The target is an SCP2 domain-containing protein from Catenulispora.

Target sequence: MSETAGNTGLPMELAGADPNALAGMVGQLSDAELRAVLADPALRDQVLDEIFRRMGDHFRADKAKGQTVAVHFVITGGPDGAKNAYQAFIKDGVCTTSKELTEHPRATITADGVPFLRLVTGGAGGVELFLKGKLKVGGDMMFAASVAGWFAIPGGK

Starting minibinder: SREERLERIKELLRRIAELQPKAFQKQYPGLSPEEAQAELAKRPGYIPKAKLERMAEEIKDENILEDFEEFLREAVEFLESEIAQ

Computed backbone of the complex, before any changes:
Amino acid sequence: MSETAGNTGLPMELAGADPNALAGMVGQLSDAELRAVLADPALRDQVLDEIFRRMGDHFRADKAKGQTVAVHFVITGGPDGAKNAYQAFIKDGVCTTSKELTEHPRATITADGVPFLRLVTGGAGGVELFLKGKLKVGGDMMFAASVAGWFAIPGGK
Amino acid sequence: SREERLERIKELLRRIAELQPKAFQKQYPGLSPEEAQAELAKRPGYIPKAKLERMAEEIKDENILEDFEEFLREAVEFLESEIAQ
């Protein structure tokens, strides 16, 4: 049996945390500390998988206006240049996330792990990150401007 | 109306094009305005104003245009704040 199943660690603690705990944990860490967490391939995968697993829980169906659409997220800056890719698929008012990129995306949002964590936990705004070159948008830029409004930011209160 | 929104978007894009090099100069004060613009144009993901205008004119969904207009308003506010610091 894996010790990670029975031991505490950042990814396992996140799995049990209430919606605000992730934002609080990320907010207590410096950029250097976040980079260190994301430098471990197993921790990186677990943290990112958990964020995208929760993404559907924060989806605001009324903001998406009945869209049927895919968005791809590419998280860069992994060990040896590794990237993690996720699909958010919106259909019938539901957002489902997957590591399998089965749908053609209307937009692809690319960011390094640290800016991405700041974005999804409310530590940095999407407009700021885009203007600073820390978010890149491929495909339909106009559509991508709407995507940030489709998700409630945990811990922002 | 759609026409009025597109004109507002074009004006916001003009304003951003004016502000963004100035905000960049605050971060890198040794650059001339021309050097600041040249460095901005080299950034990955840079999109020229004229291309953004054409993309907006092709969008049929008014809700997307409304959200883009709001994004641009936030961008102007952010850039003005950066310059004021």
């Amino acid at each position: 049996m894996s010790e990670t199943a029975g031991n505490t660690g950042l990814p396992m603690e996140l799995a049990g945390a209430d919606p605000n705990a992730l934002a609080g944990m990320v907010g207590q860490l410096s950029d250097a500390e976040l980079r260190a967490v994301l430098a471990d391939p197993a921790l990186r995968d677990q943290v990112l998988d958990e964020i995208f697993r929760r993404m559907g829980d924060h989806f605001r169906a009324d903001k998406a206006k009945g869209q049927t659409v895919a968005v791809h997220f590419v998280i860069t800056g992994g060990p040896d240049g590794a990237k993690n890719a996720y699909q958010a698929f919106i259909k019938d008012g539901v957002c489902t996330t997957s590591k399998e990129l089965t749908e053609h995306p209307r937009a692809t949002i690319t960011a390094d792990g640290v800016p991405f964590l700041r974005l999804v936990t409310g530590g940095a705004g999407g407009v700021e990150l885009f203007l600073k070159g820390k978010l890149k948008v491929g495909g339909d830029m106009m559509f991508a401007a709407s995507v940030a409004g489709w998700f409630a930011i945990p811990g922002g209160k | 109306s759609r026409e009025e929104r597109l004109e507002r978007i074009k004006e916001l894009l003009r304003r951003i094009a004016e502000l963004q090099p100035k905000a960049f100069q605050k971060q890198y004060p040794g650059l001339s305005p021309e050097e600041a613009q040249a460095e901005l144009a080299k950034r990955p993901g840079y999109i020229p104003k004229a291309k953004l205008e054409r993309m907006a004119e092709e969008i049929k969904d008014e809700n997307i245009l409304e959200d883009f207009e709001e994004f641009l308003r936030e961008a102007v506010e952010f850039l003005e704040s950066e310059i004021a610091q």

Every structure and every change in binding described here comes from computation, not measurement.

## Variant 1

The starting design is the first incumbent, the one to beat. Its N63, in helix 4, grazes target S146. What does the replacement N63E do?

Result: Computed binding goes down. E63 forms a salt bridge with target K65, which looks favorable, so the contacts do not explain the loss.

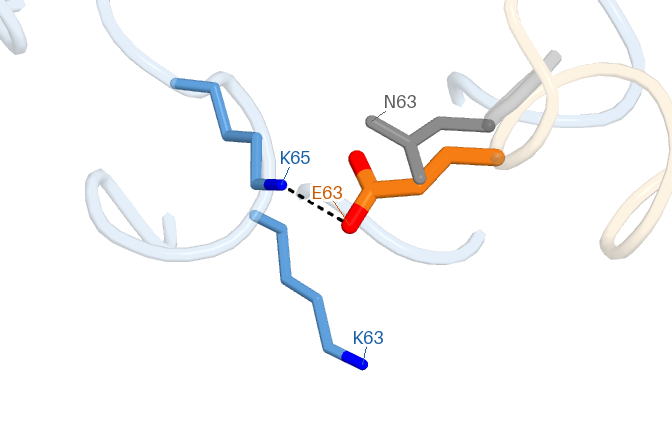
N63E with target K63 and K65, showing the old side chain in gray, the new one in orange and target residues in blue. Throughout, dashed lines are the polar contacts of just the one model drawn; the text follows the consensus of the predictions, so the two can differ.

## Variant 2

Binder E74, also in helix 4, rests against target V127. How does the charge reversal E74R fare?

Result: It ranks worse. R74 only brushes V127, and binder F71 loses contact with target M141. Arginine may unsettle the helix's fit against this hydrophobic surface.

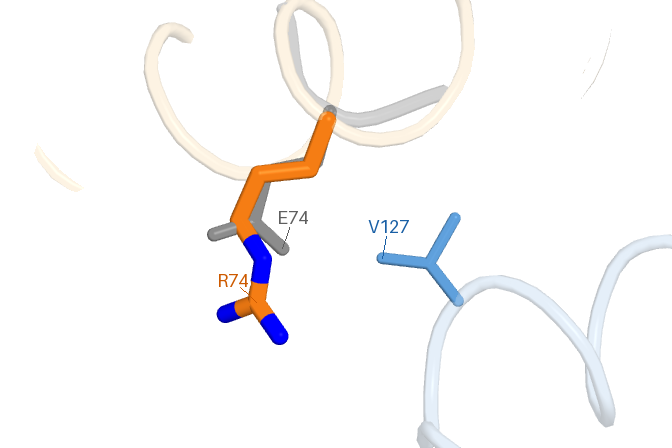
E74R beside target V127.

## Variant 3

The binder's small A75 lies just within reach of target V127 and L131. What follows from A75Q?

Result: Computed binding falls sharply, and no reliable bound arrangement emerges. A longer, polar side chain is probably a poor match for these hydrophobic neighbors.

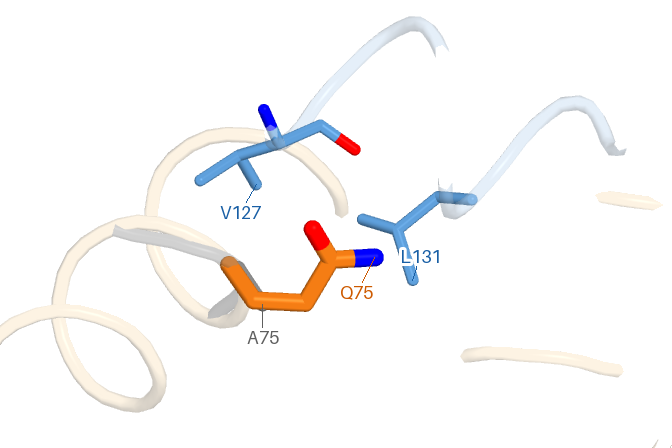
A75Q laid onto the earlier design's pose, with target V127 and L131.

## Variant 4

One turn along helix 4, binder L79 leans on target L131. What happens with L79Y?

Result: The variant ranks far worse and cannot be placed on the target with confidence. Tyrosine's rigid ring and hydroxyl may not fit where leucine does.

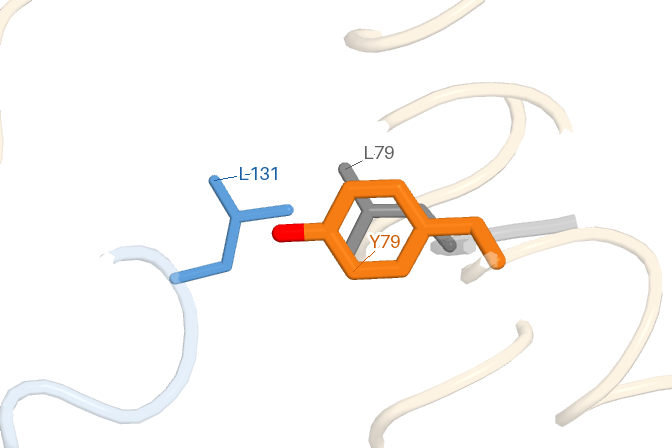
L79Y beside target L131.

## Variant 5

Binder G45, in a loop, has no lasting target contact, while L52 in helix 3 skims target M141 and M142. What is the effect of G45Q+L52M?

Result: The pair is predicted to boost binding greatly, and this variant becomes the incumbent. Q45 lies against target K136 and hydrogen-bonds to the backbone of target V137, while M52 has no steady partner. The loop's added reach is a plausible cause, but neither replacement is tested alone.

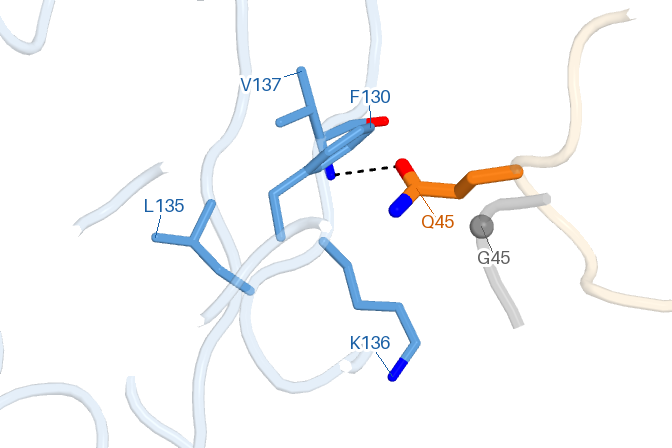
G45Q with target F130, L135, K136 and V137.

## Variant 6

In the binder's helix 4, I64 meets target M142 and F143, and F71 nestles among target V127, F130 and A145. How does I64L+F71E compare?

Result: Computed binding drops steeply, leaving no trustworthy model of the complex. Putting a charge in place of a ring amid hydrophobic residues is the likelier problem, though I64L may contribute.

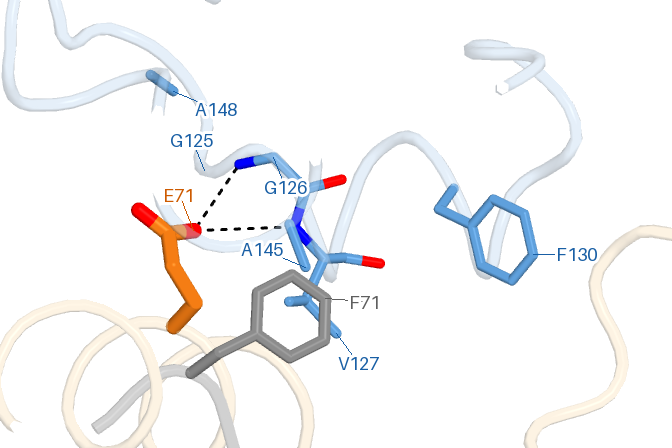
F71E with target G125, G126, V127, F130, A145 and A148.

## Variant 7

In the incumbent, N63 contacts target K65, and I64 sits against target M142 and F143. What does N63V+I64V do?

Result: It is predicted to diminish binding. V63 has no consistent contact, and the shorter V64 keeps M142 but loses F143. Either loss could matter.

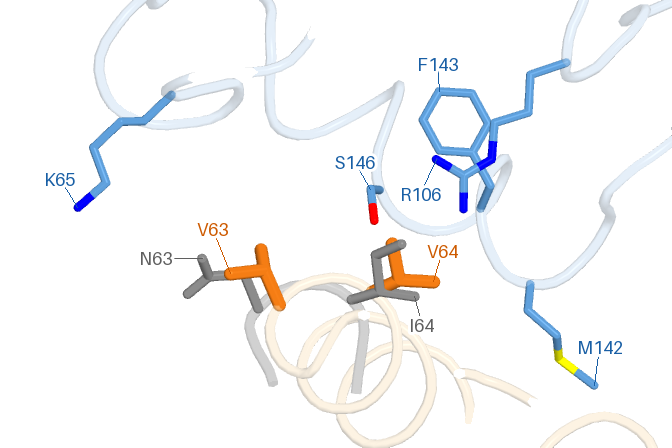
N63V+I64V with target K65, R106, M142, F143 and S146.

## Variant 8

Binder Q20, in helix 1, grazes target L131, and A56 in helix 3 has no regular target partner. Where does Q20M+A56F rank?

Result: It ranks far worse. Yet M20 settles against target L131, F56 and M52 against target M142, and binder F68 against target A145. These added hydrophobic contacts leave the decline unexplained.

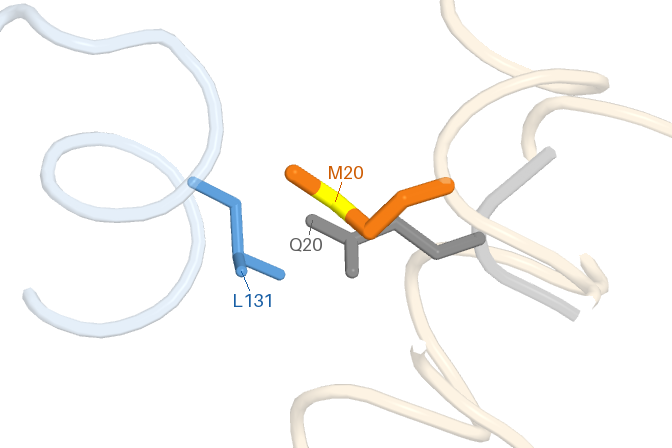
Q20M beside target L131.

## Variant 9

Binder K49, in helix 3, has no steady target contact, loop residue I59 rests on target M142, and N63 meets target K65. What comes of K49R+I59Q+N63E?

Result: Computed binding goes up, and all three replacements enter the incumbent. R49 remains without a partner, Q59 keeps M142, and E63 brushes target K63 and S146. The contacts offer no clear reason. Since N63E alone ranks worse in the starting design, its companions or the changed background probably matter.

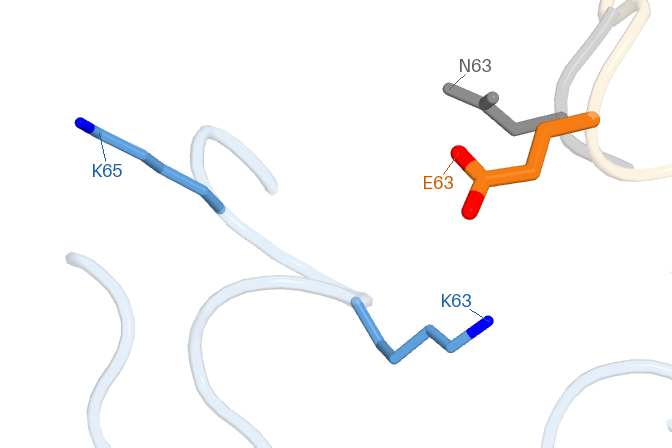
N63E with target K63 and K65.

## Variant 10

Binder E63 now lightly touches target K63 and S146. Does removing its charge with E63Q matter?

Result: Predicted binding is essentially unchanged, and the incumbent keeps E63. Q63 still skims S146, suggesting that the charge contributes little here.

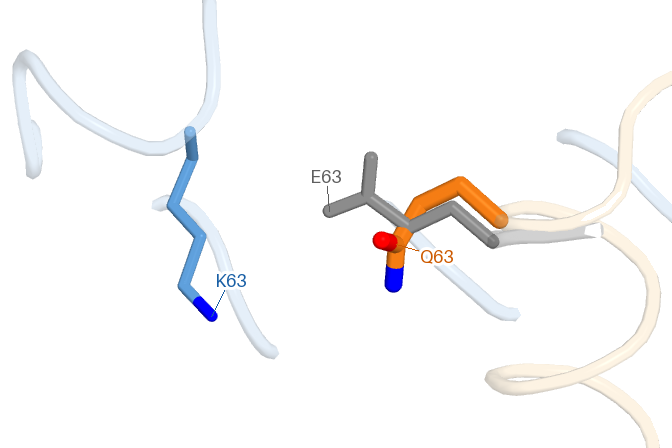
E63Q beside target K63.

## Variant 11

The binder's loop residue I47 presses against target M141. What does the small trim I47V do?

Result: The variant ranks about the same, so I47 stays. Valine still reaches M141, apparently preserving the useful hydrophobic contact.

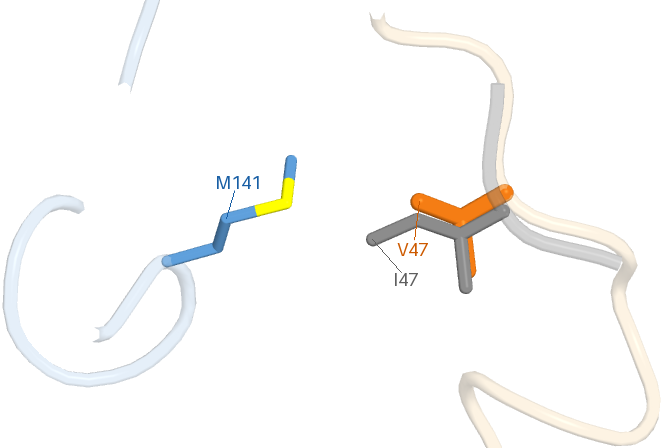
I47V beside target M141.

## Variant 12

Binder E74 lies against target V127, while A75 grazes both V127 and target L131. How does E74L+A75P fare?

Result: This variant is predicted to bind more weakly. Both new residues contact V127. In the binder's loop, P44, Q45 and I47 gain target K136, L131 and F130 respectively, but Q45 leaves K136, and R43 and Q45 lose their hydrogen bonds to the target backbone. Proline may distort helix 4, although its effect is not isolated.

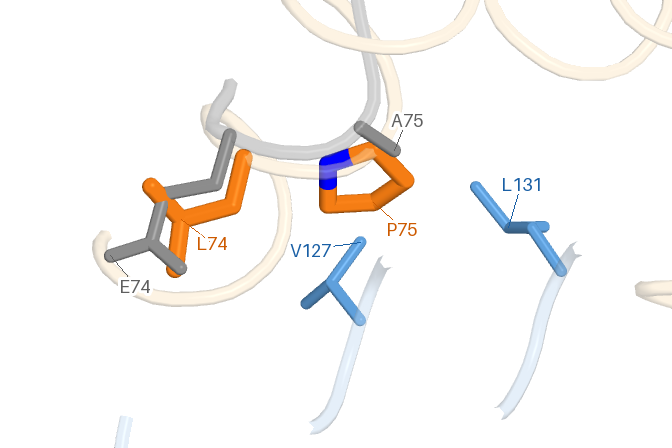
E74L+A75P with target V127 and L131.

## Variant 13

Binder M55, in helix 3, rests on target M142, while Q20 and helix 4's E82 skim target L131 and K132 respectively. What is the effect of Q20R+M55A+E82N?

Result: Computed binding goes down. A55 hardly reaches M142, and R20 and N82 have no stable contacts. Binder I47 gains target F130, but Q45 leaves target K136 and the loop's hydrogen bonds to the target backbone disappear. Several small losses may add up.

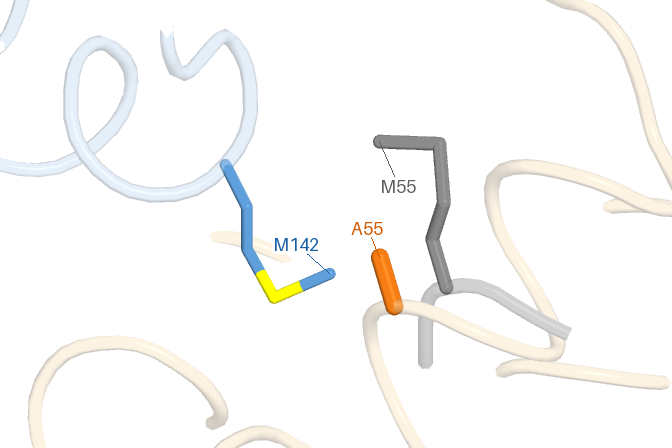
M55A beside target M142.

## Variant 14

The binder's loop residue R43 hydrogen-bonds to the backbone of target L131, L79 leans on that same residue, and M55 contacts target M142. What happens with R43I+M55V+L79S?

Result: Computed binding holds about level, and the incumbent stands. I43 loses the hydrogen bond, S79 only brushes L131, and V55 keeps M142. Binder M52 gains M142, while Q45 trades target K136 and V137 for L131. The new contacts may offset the losses.

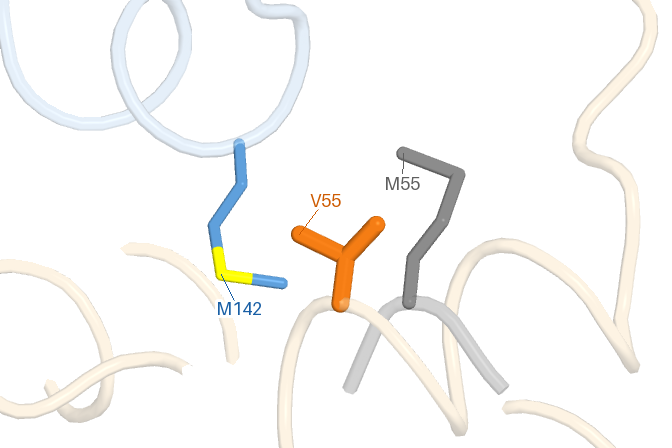
M55V beside target M142.

## Variant 15

Binder Q45 engages target K136 and the V137 backbone, A75 skims target V127 and L131, and L79 rests on L131. How does Q45Y+A75F+L79R compare?

Result: It ranks worse. Y45 and F75 meet target F130, F75 and R79 meet L131, and binder M52 gains target M141. However, the loop's hydrogen bonds to the target backbone vanish, and binder M55 loses target M142. The bulkier side chains may shift the binder into a poorer fit.

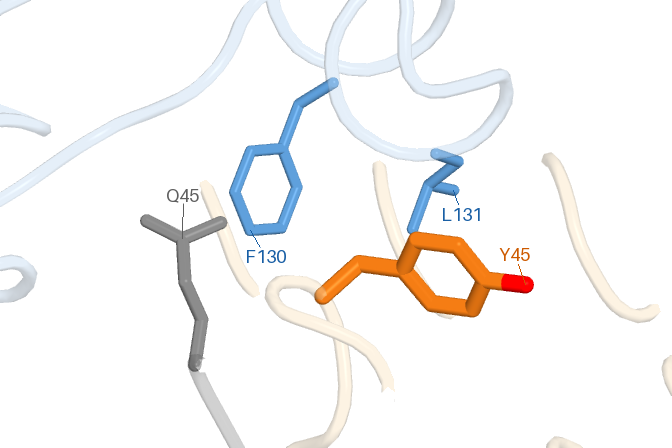
Q45Y with target F130 and L131, the old binder laid onto the new pose.

## Variant 16

Binder M55 sits against target M142. What does M55Q, a polar replacement of similar length, do?

Result: The variant is predicted to bind more tightly and becomes the incumbent. Q55 only grazes M142. Binder P44 now meets target K136, and Q45 moves from K136 to target L131 and G133, while R43 and Q45 give up their hydrogen bonds to the target backbone. Glutamine may suit the interface's edge, but the contacts do not clearly explain the gain.

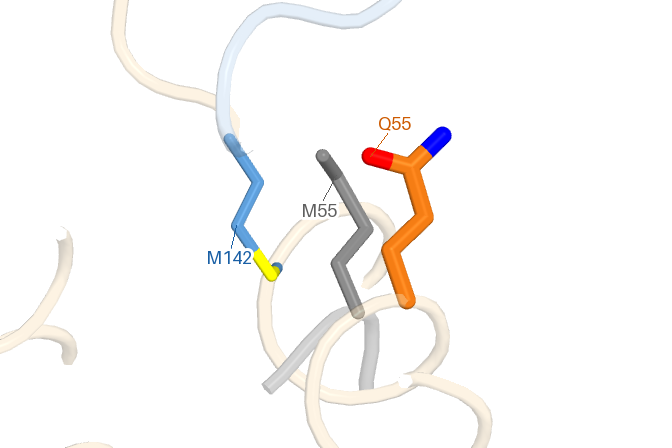
M55Q beside target M142.

## What this target wants

The best design is variant 16, which carries G45Q+K49R+L52M+M55Q+I59Q+N63E. It ranks far better than the start, and its interface is predicted with confidence.

Final sequence: SREERLERIKELLRRIAELQPKAFQKQYPGLSPEEAQAELAKRPQYIPRAKMERQAEEQKDEEILEDFEEFLREAVEFLESEIAQ

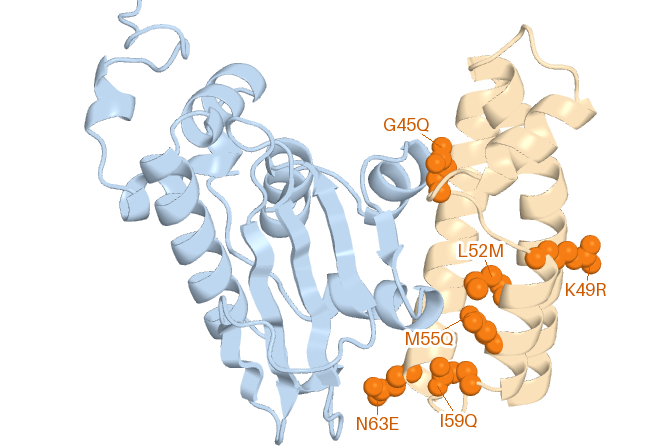
The final complex, with the target pale blue, the binder pale orange and side chains that differ from the start as orange spheres.

The predictions favor keeping the hydrophobic face of binder helix 4. I64 covers target M142 and F143, with F68 also on M142. F71 sits among target V127, F130, M141 and A145, while F78 spans target E128, L131 and K132, and L79 adds to the L131 contact. Alongside them, binder D67 hydrogen-bonds to target S146, and E74 rests on V127. D67, F68 and F78 are never replaced, so their importance is inferred from structure alone.

Around that face, the favored designs have isoleucine or valine at binder position 47 against target M141, and glutamine at 45, 55 and 59. Among those glutamines, only Q55 is shown to help on its own. The loop's hydrogen bonds to the target backbone and the charge at binder position 63 appear dispensable.

In the binder, the predictions argue against arginine at 74, glutamine at 75 and tyrosine at 79. Combined replacements also cast doubt on a charge at 71 and on proline or phenylalanine at 75. An added salt bridge or extra hydrophobic contact does not by itself ensure tighter predicted binding.